The target was glutaredoxin.

Target sequence: MLLLGRPGCHLCDEARSVVERVAADLGVGWEERSVDDDPELRRRYGDQVPVTFVDGRQHDFWRVDETRLRRALG

Starting antibody Fv, with its heavy chain (HC) and light chain (LC) each numbered sequentially: VH: EVQLVQSGAEVKKPGSSVKVSCKASGYTDDEYIMHWVRQAPGQGLEWIGEIFPLFNSTKYNQKFKDRATLTVDKSTSTAYMELSSLRSEDTAVYYCARPTRSGGGNALAVWGQGTLVTVSS VL: DIQMTQSPSSVSASVGDRVTITCKASQSVGTRLAWYQQKPGKSPKLLIYKGGNLASGVPSRFSDSGSGTDFTLTISSLQPEDFATYFCQQSRRYPLTFGGGTKVEIK

A model of the two together, with the target as the first chain:
Amino acid sequence: MLLLGRPGCHLCDEARSVVERVAADLGVGWEERSVDDDPELRRRYGDQVPVTFVDGRQHDFWRVDETRLRRALG
Amino acid sequence: EVQLVQSGAEVKKPGSSVKVSCKASGYTDDEYIMHWVRQAPGQGLEWIGEIFPLFNSTKYNQKFKDRATLTVDKSTSTAYMELSSLRSEDTAVYYCARPTRSGGGNALAVWGQGTLVTVSS
Amino acid sequence: DIQMTQSPSSVSASVGDRVTITCKASQSVGTRLAWYQQKPGKSPKLLIYKGGNLASGVPSRFSDSGSGTDFTLTISSLQPEDFATYFCQQSRRYPLTFGGGTKVEIK
């Protein structure tokens, strides 16, 4: 699973906390990328950060619901 | 609807390399992961790895990590799998496969036709 | 790695029979299990994806049940086009792994 965020983003910090907890509980690997790493990512997702991706597909944006994330990863 | 068309069959000598192509037709969404899977004659399926074109990130089955290389050419909508240091046990049909929005969710809903790679001395 | 064990390795059946195939994971995969059908010389075809969802265009005679480590694919009334090999596949942990397959043959 992948979290797309931005440095200095408070919603991204909240989303990261949920992702870290759920991934640890389920033993699932995850990674984080900045939308600022690529002009196309910034243009496409910049207004939606934080964005979560599960199985190569967009899952949630702005907020991450723990129950929905556990179901998607489970 | 996306179709995956793979390159033709190949006959290779041990120690050589092969590069199989997988062209997506009707492909309009580069967010989806492309997977590579092989099947030895009369045997089961074995996952080689995946490439996520949106982030240019790859994951490999550890069995292949030193020999397999996955790439994508976005300008031609073509994925590639290169396997080096070929052995006779690498003789298999090689598939590319991916999910779609319209079917299978995150499962491998679309498969290429397969590419037979024969490694013989 | 998560090992996926299918049973039986083959089954002989007649048109109209109920066929049950099992898949067992060496550790929990939650609901992240898919089923594929493969006919000789053809690519695999997705039947069921995670959570027991039928793939688009797949007949309702196909169903699955289970979660965690034990899963079952059921064909409620076997049709002539269902004679094929069936594979399970987990997507819970890398590397993605497949079952060894179950060949459904005409009796």

All structures and outcomes here were computed, with each verdict resting on a score for the predicted interface rather than on an experiment.

The first step, LC Arg92His in CDR-L3, was inferior by the score. Arginine had rested against target Leu26 and hydrogen-bonded to its backbone, whereas the histidine variant could not be placed reliably. The shorter side chain may have lacked the reach for that loop. The starting sequence remained the working design.

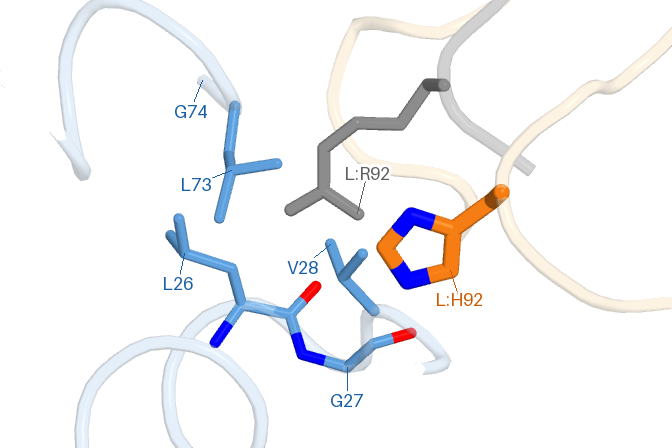
LC Arg92His, with the old side chain in gray, the new one in orange, and target residues including Leu26 and Gly27 in blue. Only one of the repeated predictions is pictured each time, with dashes for its possible hydrogen bonds; the description keeps to bonds found in a majority of the models.

HC Pro99Thr, in CDR-H3, proved superior and was carried forward. Proline had made no consistent contact, and threonine only grazed target Asp55. The gains came in CDR-H1: HC Glu31 and Tyr32 formed hydrogen bonds to the backbones of target Gln58 and Gly56, respectively, and HC Ile33 settled against Asp55. HC Thr100 lost its backbone bond to target Arg57. Removing the rigid proline may have let the neighboring loops seat better.

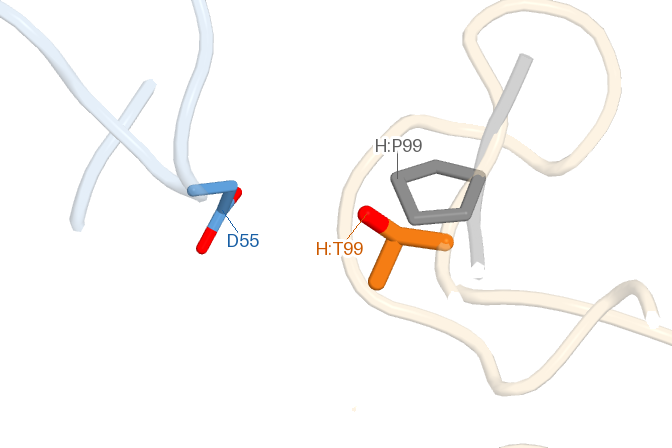
HC Pro99Thr beside target Asp55.

At the same position, HC Thr99Tyr was inferior to the new working design, so threonine stayed. Tyrosine made fuller contact with target Asp55, but HC Ile33 lost its own contact there, and the backbone bond between HC Tyr32 and target Gly56 disappeared. The bulky ring probably crowded CDR-H1.

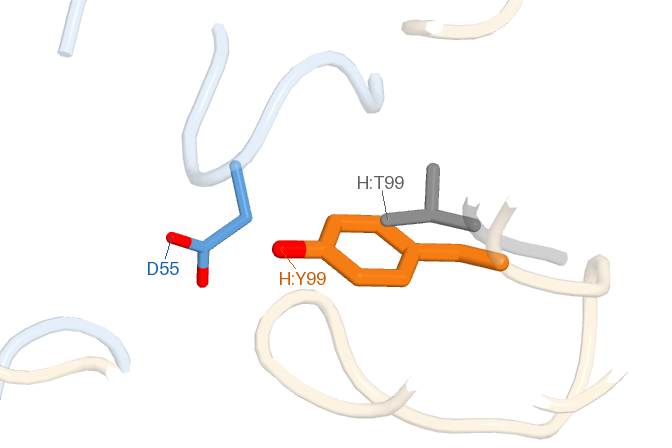
HC Thr99Tyr with target Asp55.

The score rated HC Glu31Gln, in CDR-H1, superior, and the mutation joined the working design. Glutamine gave up a salt bridge with target Arg44 but kept the hydrogen bonds to Tyr45 and the Gln58 backbone. It still lay against target Arg57 and added a backbone hydrogen bond to it. Hydrogen bonding seemed to matter more here than negative charge.

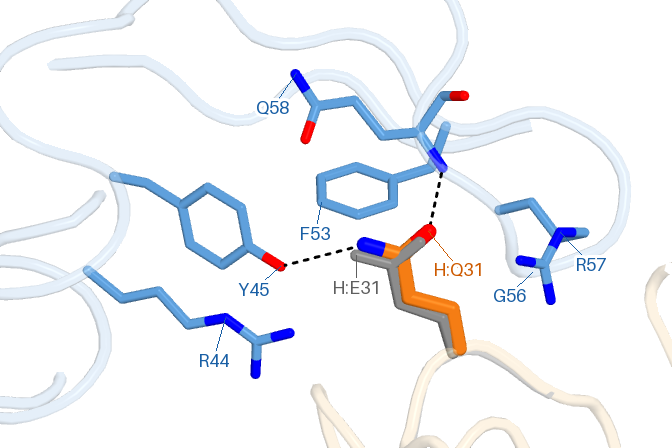
HC Glu31Gln among target Arg44, Tyr45, Arg57 and Gln58.

HC Phe55Asp, in CDR-H2, came out far inferior and was dropped. Phenylalanine had nestled among target Leu2, Leu4, Arg33, Leu41 and Phe53, while aspartate yielded no trustworthy arrangement. A small charged group, costly to strip of water, was presumably a poor match for this mostly hydrophobic patch.

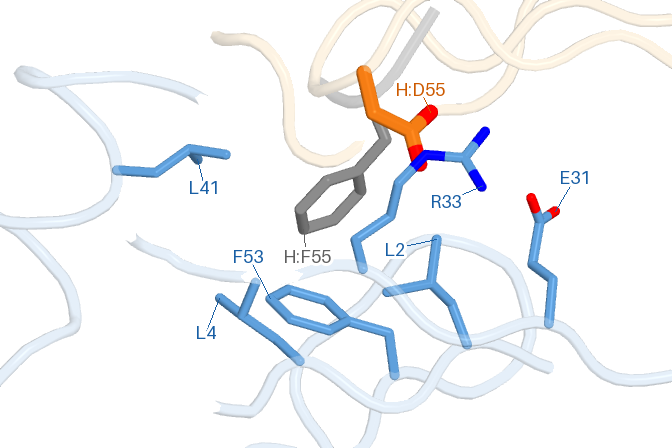
HC Phe55Asp, laid onto the earlier design's pose, with target Leu2, Leu4, Arg33, Leu41 and Phe53.

Back in CDR-H1, HC Gln31Tyr was far inferior by the score. Glutamine had hydrogen-bonded with target Tyr45, Arg57 and Gln58, but the tyrosine prediction was too uncertain to read contacts from. A large, rigid ring may not have fitted where the flexible amide did, and glutamine was retained.

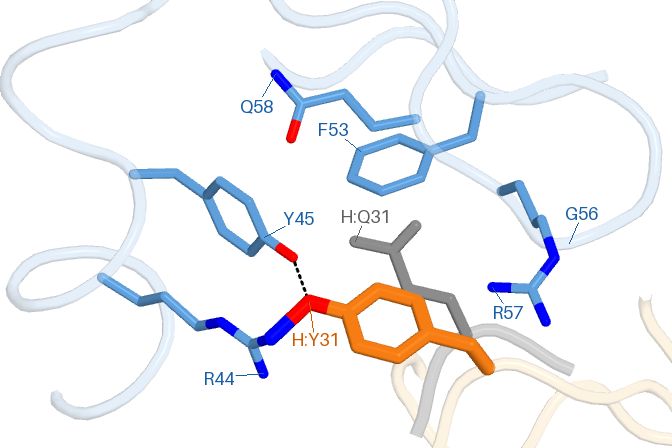
HC Gln31Tyr near target Tyr45, Arg57 and Gln58.

HC Leu54Met, in CDR-H2, scored about level with the working design, which kept leucine. Both side chains pressed against target Leu41, Tyr45 and Phe53, suggesting that either medium-sized hydrophobic residue could serve. HC Gln31 lost its hydrogen bond to Tyr45 without an evident net cost.

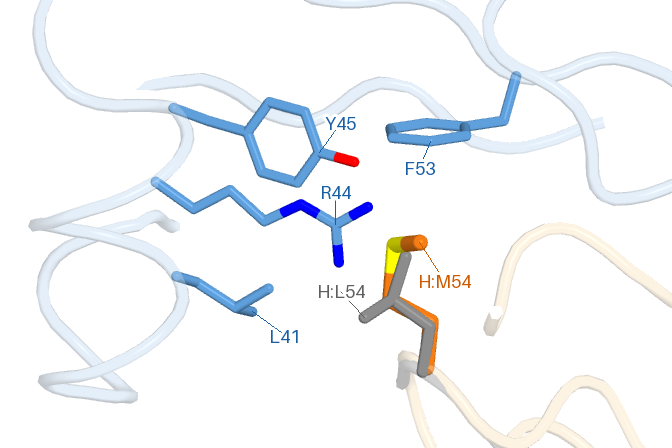
HC Leu54Met with target Leu41, Arg44, Tyr45 and Phe53.

The next step, LC Thr31His in CDR-L1, left the score essentially unchanged and was not adopted. Each residue merely brushed target Gly74, so this peripheral position probably offered little to gain or lose.

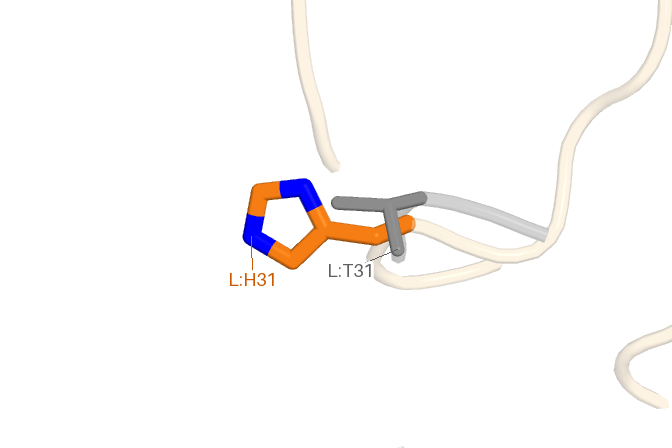
LC Thr31His, with no target residue close enough to be drawn.

HC Gln31Ile gave an inferior design and was set aside. Isoleucine leaned on target Arg44 and Arg57 but made none of glutamine's hydrogen bonds. Elsewhere, HC Arg101 gained a backbone bond to Arg57, and LC Arg32 came to rest on target Leu73. These additions apparently could not make up for the polar contacts lost in CDR-H1.

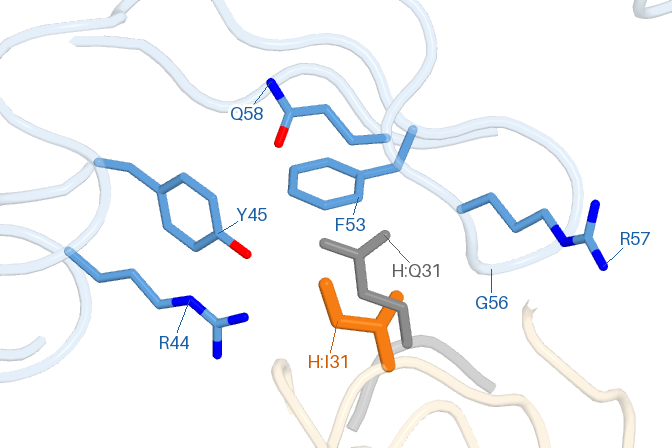
HC Gln31Ile alongside target Arg44, Tyr45, Arg57 and Gln58.

With HC Phe55Tyr, the result was far inferior, and phenylalanine stayed. Tyrosine touched target Leu2, Glu31 and Arg33, with a backbone hydrogen bond to Arg33, but no longer met Leu4, Leu41 or Phe53. HC Phe52 also lost contact with Phe53, HC Lys59 lost its salt bridge with target Glu31, and LC Arg93 lost its bond to the target Leu26 backbone. The added hydroxyl was likely hard to bury, shifting the ring away from the hydrophobic patch.

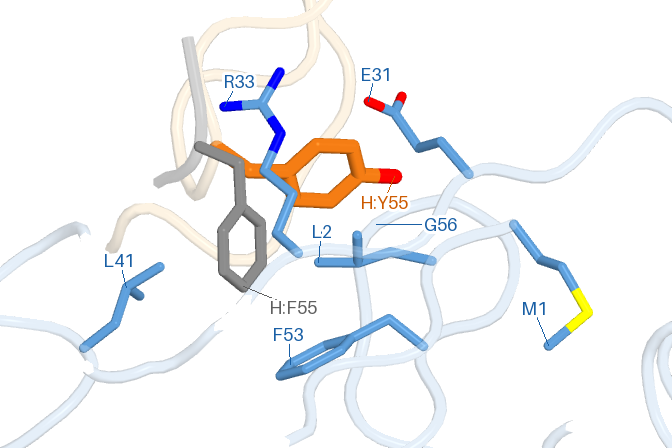
HC Phe55Tyr among target Leu2, Glu31, Arg33, Leu41 and Phe53.

LC Arg32Asn, in CDR-L1, ranked far inferior and was discarded. Arginine had formed a salt bridge with target Asp55 while hydrogen-bonding to the backbones of Ala72 and Leu73, at the end of a helix. Asparagine kept only the Leu73 bond, probably because it is shorter and uncharged. LC Arg92 gained a bond to the target Gly74 backbone, but HC Gln31 and LC Arg93 both lost hydrogen bonds.

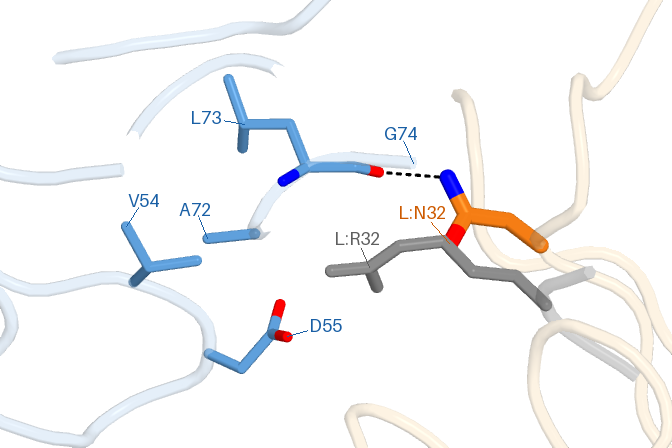
LC Arg32Asn near target Asp55, Ala72, Leu73 and Gly74.

By the score, HC Asp30Phe in CDR-H1 was far inferior, so aspartate remained. Its salt bridge with target Arg44 vanished, and phenylalanine found no lasting partner. Neighboring HC Gln31 lost its packing against target Arg57 and its bond to Gln58, although HC Tyr32 and Gly105 picked up contacts with Arg57. With HC position 31 already neutral, losing the remaining salt bridge to Arg44 may have been especially costly.

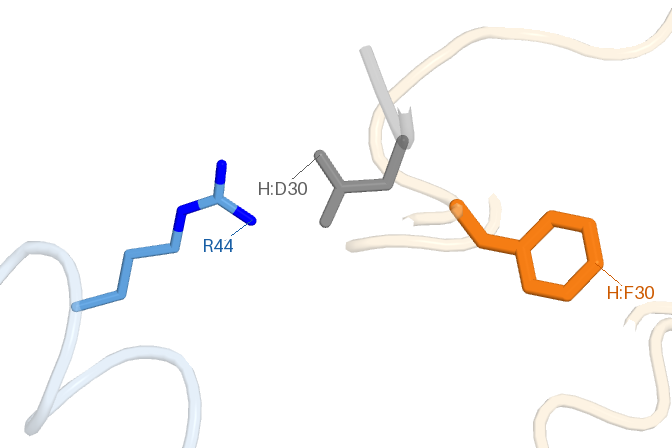
HC Asp30Phe with target Arg44.

LC Arg32Thr was far inferior to the working design and was not kept. Threonine only skimmed target Leu73, with neither the Asp55 salt bridge nor arginine's bonds to the helix backbone. HC Gly105 and LC Arg92 gained hydrogen bonds, while LC Arg93 lost its bond to target Leu26. As with asparagine, the result suggested a need for length and positive charge.

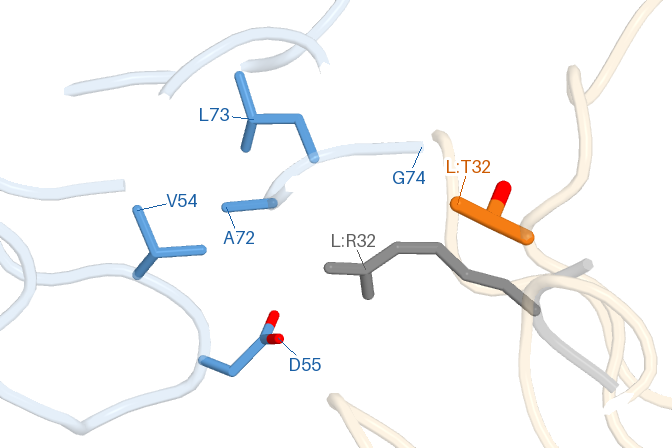
LC Arg32Thr beside target Asp55, Ala72 and Leu73.

In CDR-L3, LC Arg92Ser scored as inferior, leaving arginine in place. The hydrogen bond to the target Leu26 backbone was gone, serine made no stable contact, and adjacent LC Arg93 let go of target Gly27. Like histidine, serine was plausibly too short to hold this loop.

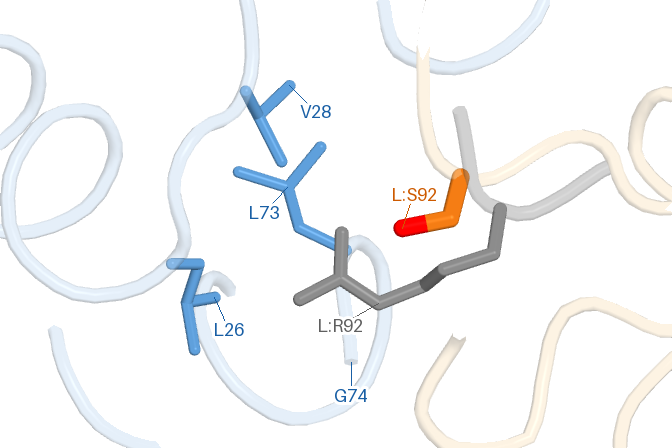
LC Arg92Ser with target Leu26, Val28, Leu73 and Gly74.

HC Ile33Leu, in CDR-H1, was superior by the score and entered the working design. Leucine lay against target Asp55 and Gly56 just as isoleucine had, and LC Arg32 gained packing against target Leu73. Moving the side chain's branch point may have eased the fit, but the contacts did not clearly explain the gain.

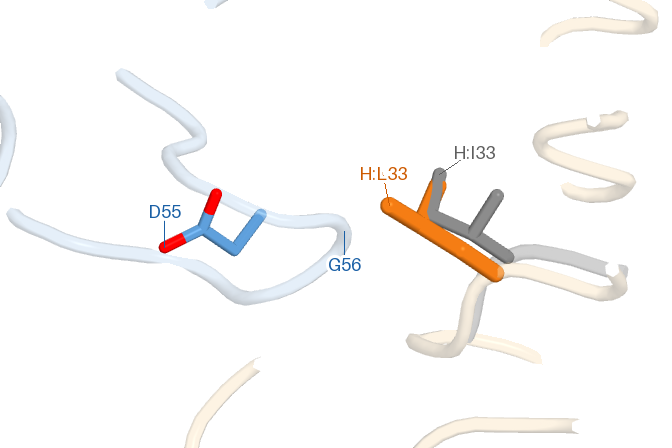
HC Ile33Leu next to target Asp55 and Gly56.

The best design overall carried HC Glu31Gln + Ile33Leu + Pro99Thr. It was far superior to the start by the score, and its interface was predicted with moderate confidence.

Final sequence: VH: EVQLVQSGAEVKKPGSSVKVSCKASGYTDDQYLMHWVRQAPGQGLEWIGEIFPLFNSTKYNQKFKDRATLTVDKSTSTAYMELSSLRSEDTAVYYCARTTRSGGGNALAVWGQGTLVTVSS VL: DIQMTQSPSSVSASVGDRVTITCKASQSVGTRLAWYQQKPGKSPKLLIYKGGNLASGVPSRFSDSGSGTDFTLTISSLQPEDFATYFCQQSRRYPLTFGGGTKVEIK

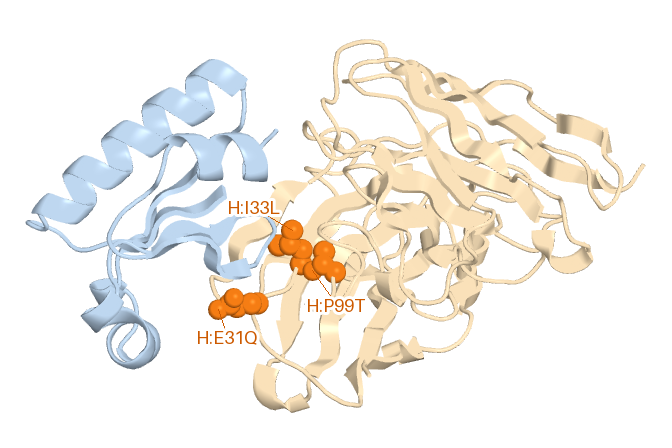
The whole final complex, with the target in pale blue, the binder in pale orange, and the side chains of HC Glu31Gln + Ile33Leu + Pro99Thr as orange spheres.

Against this glutaredoxin, the predictions favor a hydrophobic anchor supported by well-placed polar contacts. The anchor is phenylalanine at HC 55, covering target Leu2, Leu4, Leu41 and Phe53, with leucine or methionine beside it at HC 54. The favored charges are aspartate at HC 30, facing target Arg44, and arginine at LC 32, spanning target Asp55 and the helix end at Ala72 and Leu73. Another long arginine, at LC 92, reaches the target Leu26 backbone. Along the target stretch from Asp55 to Gln58, the preference is for a neutral, hydrogen-bonding glutamine at HC 31, leucine at HC 33 and a small threonine at HC 99.

The same predictions argue against a charge or even a hydroxyl at HC 55, bulky or purely hydrophobic residues at HC 31, proline or a large ring at HC 99, trading the HC 30 acid for an aromatic residue, and shortening the arginine at LC 32 or LC 92.